Side-chain swaps in a minibinder against an IrrE N-terminal-like domain

The target was an IrrE N-terminal-like domain-containing protein from a Candidatus Saccharibacteria bacterium, possibly just one domain of it: MPKILSSVLLLEQLQRDYPKIDFVAANRFSWHGGSRVVSYRPESLSSEKSTHTLLHEVGHALLKHADYTTDIQLLQMEVAAWVKAHELAEAYGITLDQDHIEDCTDSYRDWLHVRSTCPTCYARSLQINQTTYRCHNCQTTWHVTRSRLCRPYRRRNERI

The starting design was a helical minibinder of 63 residues: SVAEKSKRLAAQSDDKLIAFIDRLAKAGTPESRRKYDEAIRAAEEYELLSPDKVEQIKILFLQ

Structure prediction before any mutation:
């Protein structure tokens, strides 16, 4: 059986097993905590990566991820969602590509490193709100783009 | 003790305590790691830093 059919069958099984999650066709995969909706992109269900992405978003749903205030909290939510996705994969007899999961997680760590490094003295610095970091060493503040509003999200690569 | 130093520094400012923890994390010795752990425990136990700052420090400074 091609992996395309496996992803469609997985979606159907998830709908049966988790009736409180509303699965909705859309233009991207995402979890929407306020409405308890997992969106999926139907034309992407033909790919092996869709299995990873789908389970990842269901992972957010099962962990009831919602708002976060820091980039660290977002990273922790993303890591936890992948752990849950791995558990789901085992339950459904699916093998996930661990290198892909590690790449996704490393991408978030690299993103965090860039955003949290003081531009003046390079000290690893703390976030004081969703758009601002402040260095404890030299008291420089700098702004970063918002990574996500009220939605757990896999990777966001807009602006730093 | 590390706990008493942590309290003194926090009384001056959050920046002072954070800088102390940062130095302990960077030193790279077993003794500095033990002191780092003590400083983190003190910050949590005595509420010397907000929980969100402690959470960020644990992820950013040592890992």
């Amino acid at each position: 059986m091609p992996k395309i059919l496996s992803s469609v069958l997985l979606l159907e099984q998830l709908q049966r097993d988790y009736p409180k999650i509303d699965f909705v066709a859309a233009n991207r995969f995402s979890w929407h905590g306020g409405s308890r909706v997992v969106s999926y992109r139907p034309e992407s269900l033909s790919s092996e990566k869709s299995t990873h992405t789908l389970l990842h978003e269901v992972g957010h749903a099962l962990l009831k991820h919602a708002d976060y205030t820091t980039d660290i909290q977002l990273l922790q939510m993303e890591v936890a969602a992948w752990v849950k996705a791995h558990e789901l994969a085992e339950a459904y007899g699916i093998t996930l590509d661990q290198d892909h999961i590690e790449d996704c997680t490393d991408s978030y760590r690299d993103w965090l490193h860039v955003r949290s490094t003081c531009p003046t003295c390079y000290a690893r610095s703390l976030q004081i709100n969703q758009t601002t970091y402040r260095c404890h060493n030299c008291q420089t503040t700098w702004h970063v783009t918002r990574s996500r509003l009220c939605r757990p999200y896999r990777r966001r690569n807009e602006r730093i | 003790s590390v706990a008493e130093k942590s309290k003194r520094l926090a009384a001056q400012s959050d920046d002072k305590l954070i800088a102390f923890i940062d130095r302990l994390a960077k030193a790279g010795t077993p003794e500095s790691r033990r002191k780092y752990d003590e400083a983190i425990r003190a910050a949590e136990e005595y509420e010397l830093l907000s929980p969100d700052k402690v959470e960020q420090i644990k992820i950013l400074f040592l890992q």

The site combined target helices carrying Ile72, Gln76, Leu112 and Ser116 with strands and loops carrying Arg124, Leu126, Gln127, Arg134 and His136. The binder's second helix offered Asp15, Ile18 and Asp22 to His136, while its fourth lay across Ile72 and Leu126. Throughout, positions up to 63 are the binder's and higher ones the target's.

However believable they look, all structures and binding effects here were computed, and none was measured. Each mutant was built on the incumbent, the best design so far, and compared with it.

Mutant 1. D52E, L60S and F61T, all in the fourth helix, were predicted to impair binding severely. Leu60 had rested on the target's Ile72, Leu112 and Ser116, and Phe61 on Arg124 and His136, while Asp52 only grazed Gln127. The mutant could not be placed reliably on the target. Trading two large hydrophobic side chains for small polar ones probably removed much buried surface, though no swap was tested alone.

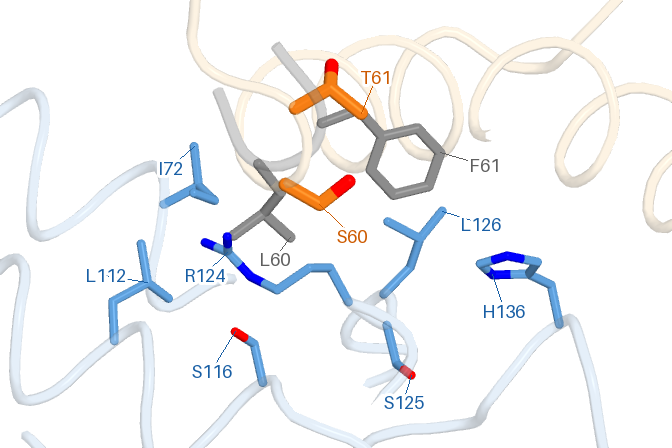
L60S and F61T overlaid on the earlier pose near Ile72, Leu112, Arg124 and His136, with old side chains gray, new ones orange and target residues blue. Each close-up shows one of several predicted models, with close polar atoms joined by dashes; only those that persist from model to model count as bonds in the text.

Mutant 2. A27E, in the second helix, was expected to help, and it was carried forward. Neither alanine nor glutamate made lasting contact with the target, so the interface did not explain the gain. Added negative charge might suit this arginine-rich site from a distance, but that was conjecture.

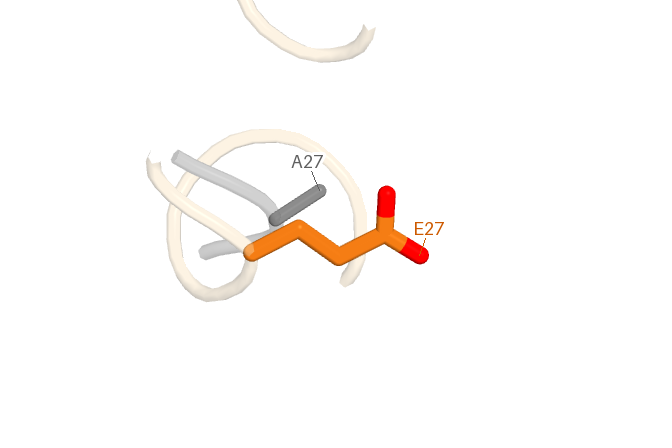
A27E, with no target residue near enough to draw.

Mutant 3. F20Y, in the same helix, was predicted to impair binding. Neither ring engaged the target. The added hydroxyl may have disturbed the binder's own packing, but the contacts offered no explanation.

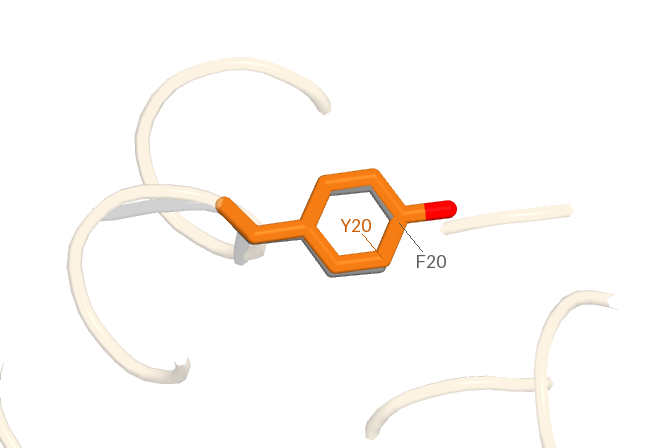
F20Y, with no target residue within drawing range.

Mutant 4. With E31K, in the third helix, predicted binding stayed about level, and the incumbent stood. Position 31 was clear of the target with either charge. Elsewhere, the binder's Lys26 settled against Arg124, and Glu55 moved its hydrogen bond from Gln76 to Gln73, to no evident net benefit.

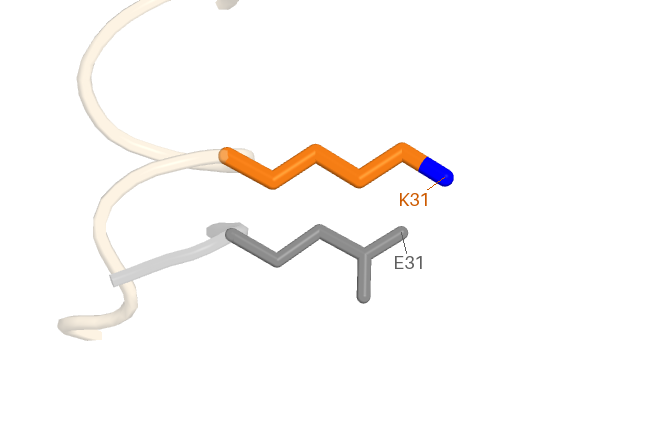
E31K, shown without target residues because none lies close.

Mutant 5. R8E and Q63L together were predicted to improve binding, giving a new incumbent. Position 8, in the first helix, touched the target neither before nor after. At the binder's tail, Gln63 had held no stable contact, whereas leucine leaned on Arg109, whose aliphatic stem can accept a hydrophobic partner. Ile59 also reached Gln76, Leu60 left Ile72, and Lys26 and Glu55 shifted as in mutant 4. Either the leucine or the charge reversal could have supplied the gain.

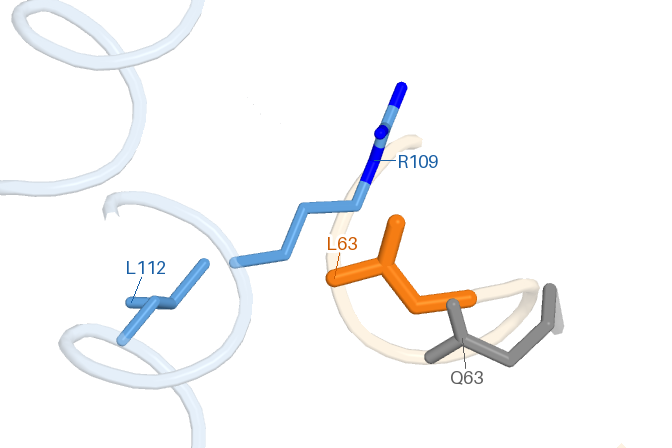
Q63L beside the target's Arg109 and Leu112.

Mutant 6. I18L, Q56S and L63G were expected to hurt badly. In the fourth helix, Gln56 had nestled among the target's Thr70, Ile72, Leu126 and Gln127, hydrogen bonding to the Gln127 backbone. The shorter serine reached only Ile72. Glycine gave up Arg109, while Leu18 kept His136 and added Leu126. The shortened side chain at 56 was the likeliest cause, though it was not isolated.

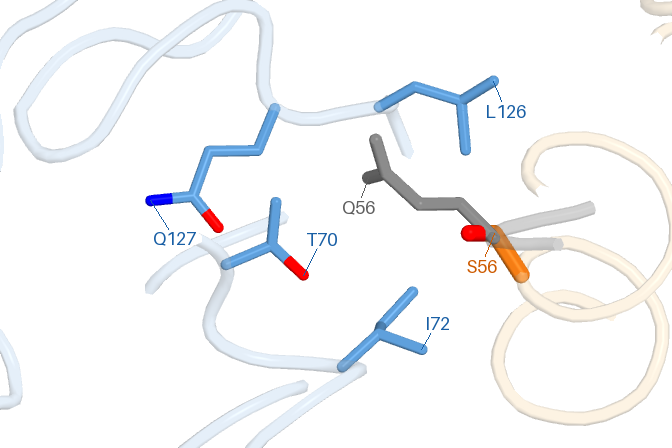
Q56S among the target's Thr70, Ile72, Leu126 and Gln127.

Mutant 7. D22F with I57K was predicted to impair binding greatly. In the incumbent, Asp22 formed a salt bridge with the target's Arg124 and a hydrogen bond to His136, and Ile57 lay against Leu126. No dependable pose emerged for the mutant. Phenylalanine could make neither polar interaction, and lysine brought charge to a hydrophobic contact, so either might have been responsible.

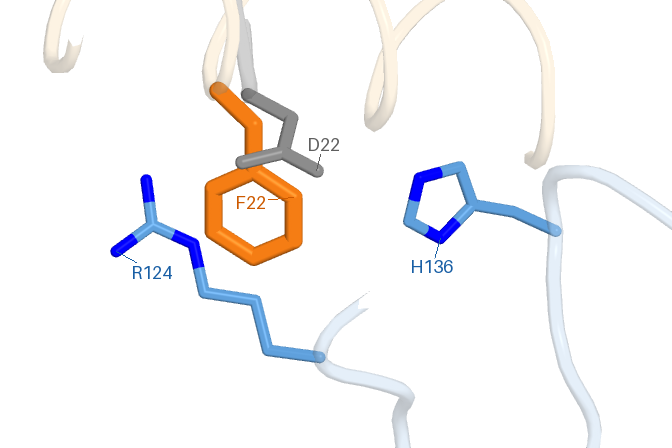
D22F superimposed on the earlier pose, near the target's Arg124 and His136.

Mutant 8. K26W, in the second helix, was expected to hurt. Tryptophan lay against the target's Arg124 just as lysine had, and Leu60 picked up Ser125. Aromatic rings often pair well with arginine, and the contacts did not show why this one fared worse.

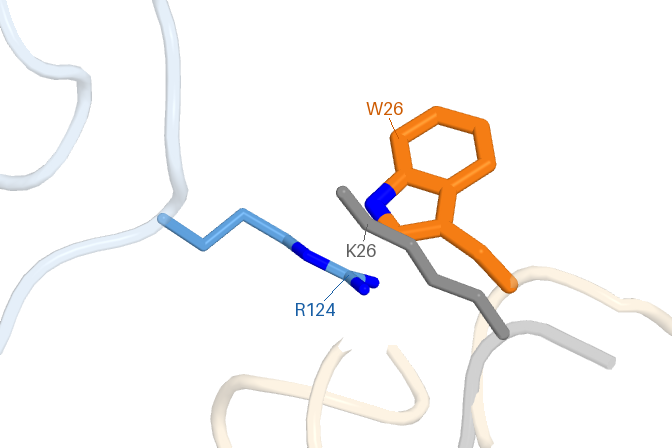
K26W next to the target's Arg124.

Mutant 9. The pair K26Q and L63A was predicted to impair binding. Glutamine only brushed Arg124, where lysine had packed, and alanine fell short of Arg109. Leu60 also left Arg124 for Ile72. Lysine's long, flexible stem may have fitted better than either replacement at 26, but here the shortened residue at 63 could equally explain the loss.

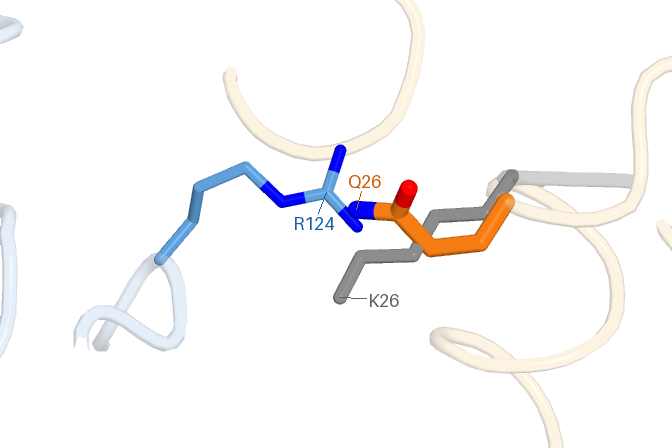
K26Q with the target's Arg124.

Mutant 10. I21M in the second helix, with Y36F and E38A in the third, was predicted to improve binding, and all three passed into the incumbent. None of these positions had a persistent target contact before or after. Better packing or helix stability within the binder was possible, but the interface gave no reason, and no single swap could be credited.

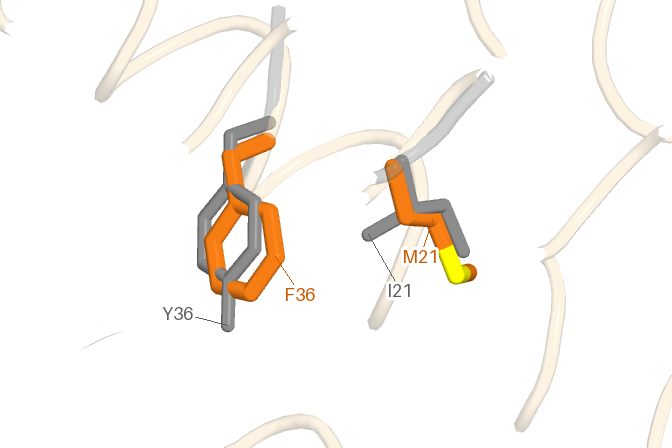
I21M and Y36F, with no target residue close enough to appear.

Mutant 11. Q56F was expected to hurt a great deal. The ring kept all of glutamine's packing partners and even added the target's Tyr133, but it could not hydrogen bond to the Gln127 backbone. Glu55 also lost its bond to Gln73. This single swap suggested that extra hydrophobic contact could not replace a well-placed amide.

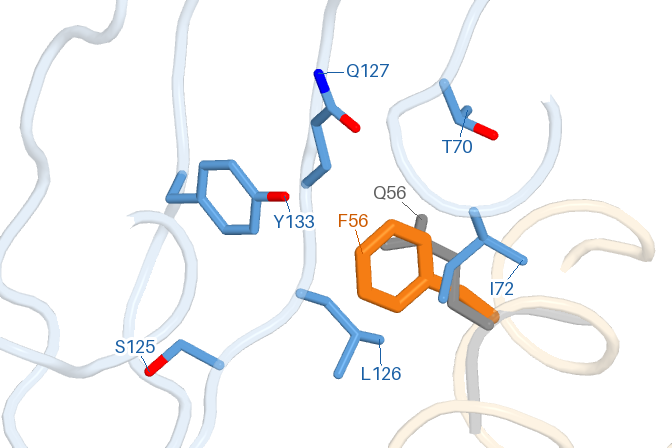
Q56F surrounded by the target's Thr70, Ile72, Leu126, Gln127 and Tyr133.

Mutant 12. D15E and D22E, both in the second helix, were predicted to impair binding sharply. Glu15 kept aspartate's salt bridge to the target's Arg134 and its contact with His136, but lost a hydrogen bond to Gln139. Glu22 still bonded to His136 but gave up every link to Arg124, and Lys26 and the Phe61 backbone lost their holds on that arginine too. Charge was unchanged, so the extra methylene probably misplaced one or both carboxylates.

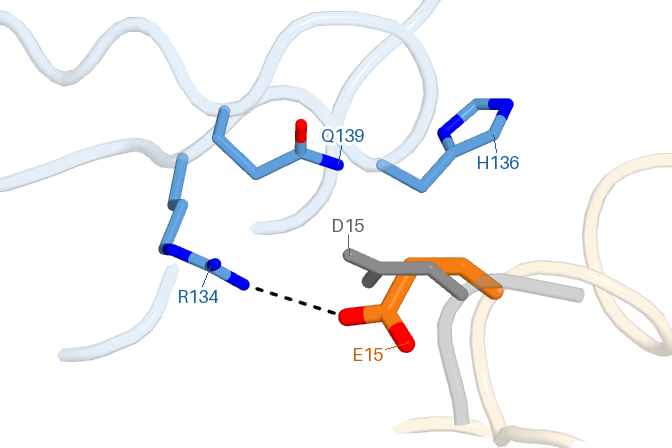
D15E facing the target's Arg134, His136 and Gln139.

Mutant 13. F61W, in the fourth helix, was expected to hurt. Phe61 had packed against the target's Arg124 and hydrogen bonded to it through the binder's backbone. Tryptophan kept the packing, bonded instead to the arginine's backbone and reached His136, while Lys26 lost Arg124. The larger ring may have unsettled the side chains gathered around that arginine.

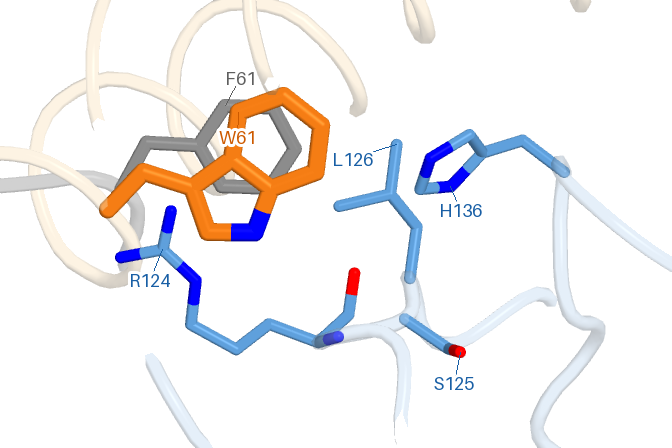
F61W near the target's Arg124, Ser125, Leu126 and His136.

Mutant 14. For Q56R, the prediction was a large impairment of binding. Arginine preserved the hydrogen bond to the Gln127 backbone and the packing on Thr70 and Ile72, but no longer packed against Leu126 or Gln127. Elsewhere, Asp15 and Glu55 each lost a hydrogen bond, and Lys26 sat near the like-charged Arg124. Read alongside Q56F, this suggested that the position needed both the bond and glutamine's compact, neutral fit.

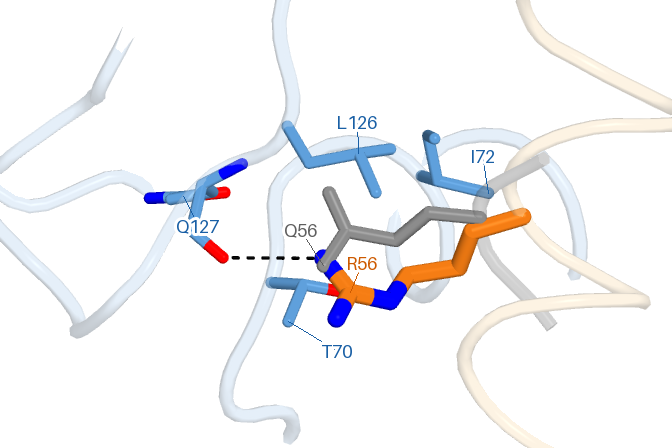
Q56R with the target's Thr70, Ile72, Leu126 and Gln127.

Mutant 15. D15Q combined with F61L was expected to hurt severely. The uncharged Gln15 still touched the target's His136 but forfeited both the Arg134 salt bridge and the Gln139 hydrogen bond. Leu61 stayed against Arg124 without the backbone hydrogen bond. Losing the charge pair was a plausible cause, though the two effects could not be separated.

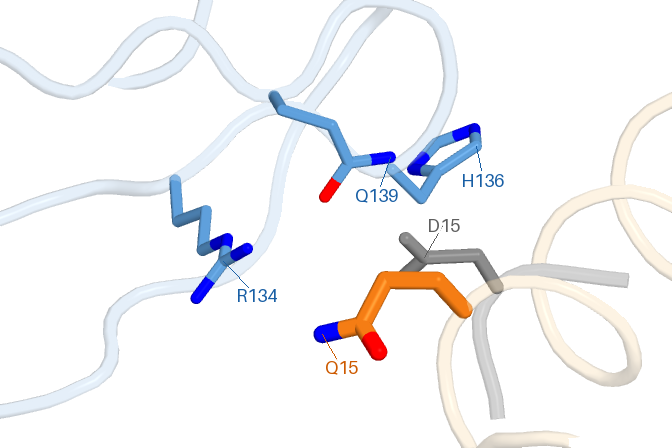
D15Q opposite the target's Arg134, His136 and Gln139.

Mutant 16. D22P, E55L and F61Y were predicted to impair binding heavily. Proline, which tends to disrupt helices, kept none of Asp22's contacts with Arg124 and His136. In the fourth helix, Leu55 exchanged glutamate's hydrogen bond to Gln73 for packing on Ile72 and Gln76. Tyr61 lay against Arg124 and bonded to its backbone, as tryptophan had. Proline was the strongest suspect, but all three may have contributed.

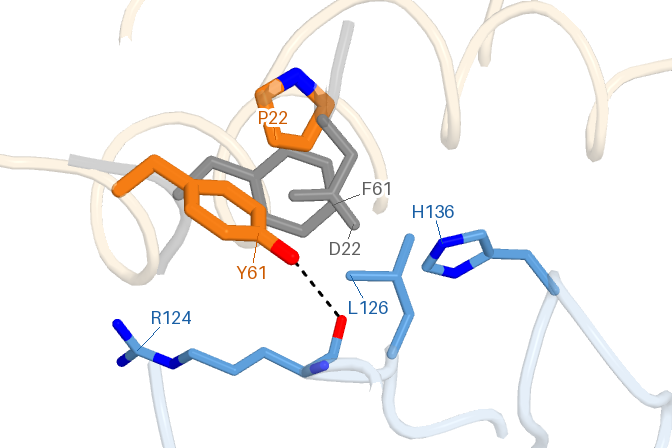
F61Y and D22P near the target's Arg124, Leu126 and His136.

Mutant 17. I18K and Q56E were expected to hurt greatly. Ile18 had rested on the target's His136, and Gln56 had bonded to the Gln127 backbone, but the mutant's placement was too uncertain to assign contacts. Glutamate has glutamine's shape without its hydrogen-bond donor, and lysine put a charge where a hydrophobic group had been. Either change could have been costly.

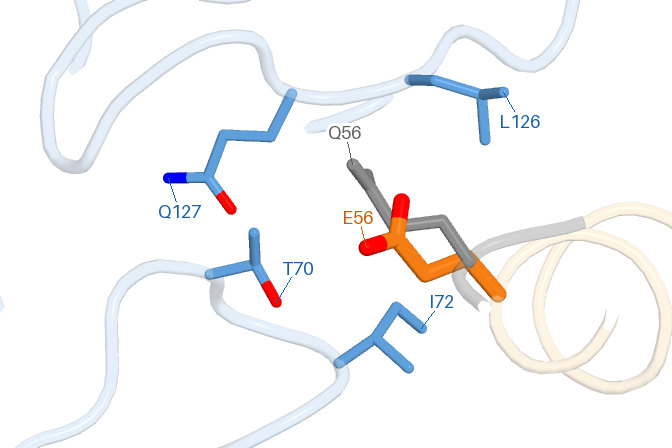
Q56E beside the target's Thr70, Ile72, Leu126 and Gln127.

Mutant 18. D22H with A42L was predicted to impair binding. Histidine packed against the target's Ala123 and His136 but lost aspartate's salt bridge and hydrogen bonds, and Lys26 and the Phe61 backbone also let go of Arg124. Position 42, in the third helix, remained away from the target. The missing carboxylate was the likelier cause, although Leu42 was never tested separately.

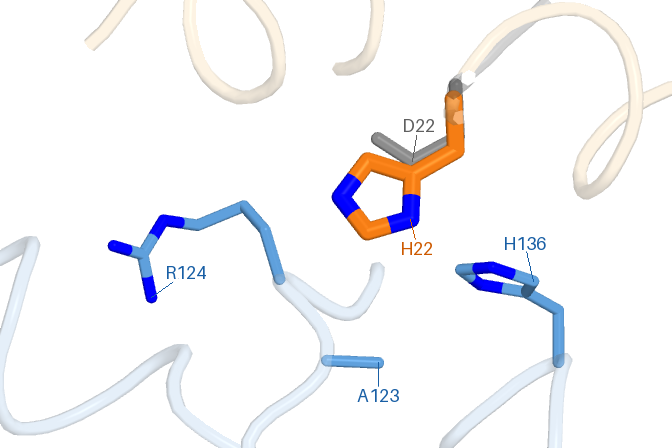
D22H near the target's Ala123, Arg124 and His136.

The best design overall was mutant 10, which carried R8E, I21M, A27E, Y36F, E38A and Q63L. It had a confidently modelled interface and was predicted to bind far better than the start. Its sequence was: SVAEKSKELAAQSDDKLIAFMDRLAKEGTPESRRKFDAAIRAAEEYELLSPDKVEQIKILFLL

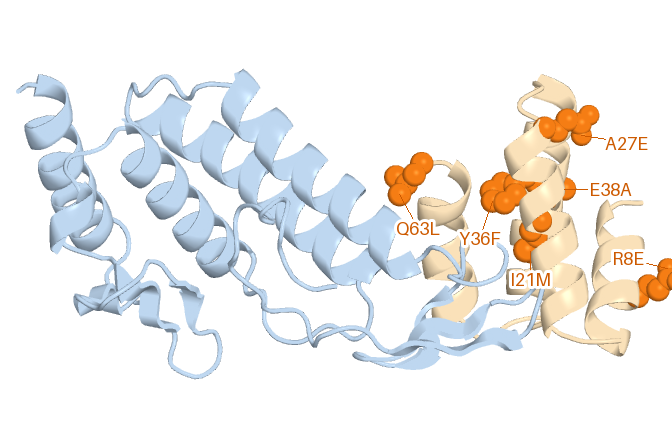
The whole final complex, with the target pale blue, the binder pale orange and side chains that differ from the start as orange spheres.

What, then, did this target want? The predictions favored keeping the original contacts of the second and fourth helices. The clearest case was the binder's Gln56, a neutral amide fitted among Thr70, Ile72, Leu126 and Gln127 and bonded to the Gln127 backbone. They also favored short acidic side chains, with Asp15 facing Arg134 and Gln139, and Asp22 facing Arg124 and His136, although those positions were only changed alongside others.

Around these polar anchors, the favored design placed hydrophobic Ile18 on His136, Ile57 on Leu126, Ile59 on Ile72, Leu60 on Leu112, Ser116 and Arg124, and Phe61 on Arg124. Lys26 lay along Arg124 and Lys53 along Leu126, while Glu55 bonded to Gln73. Leucine was favored at 63, but its separate value was uncertain, and its Arg109 contact did not persist in the final model.

The predictions argued against replacing Gln56, against lengthening or neutralizing the aspartates, against small polar or charged residues at the hydrophobic contacts, and against tryptophan at 26 or 61. The predicted gains came largely with swaps away from the interface, so these were worth exploring, though F20Y showed that they could also hurt.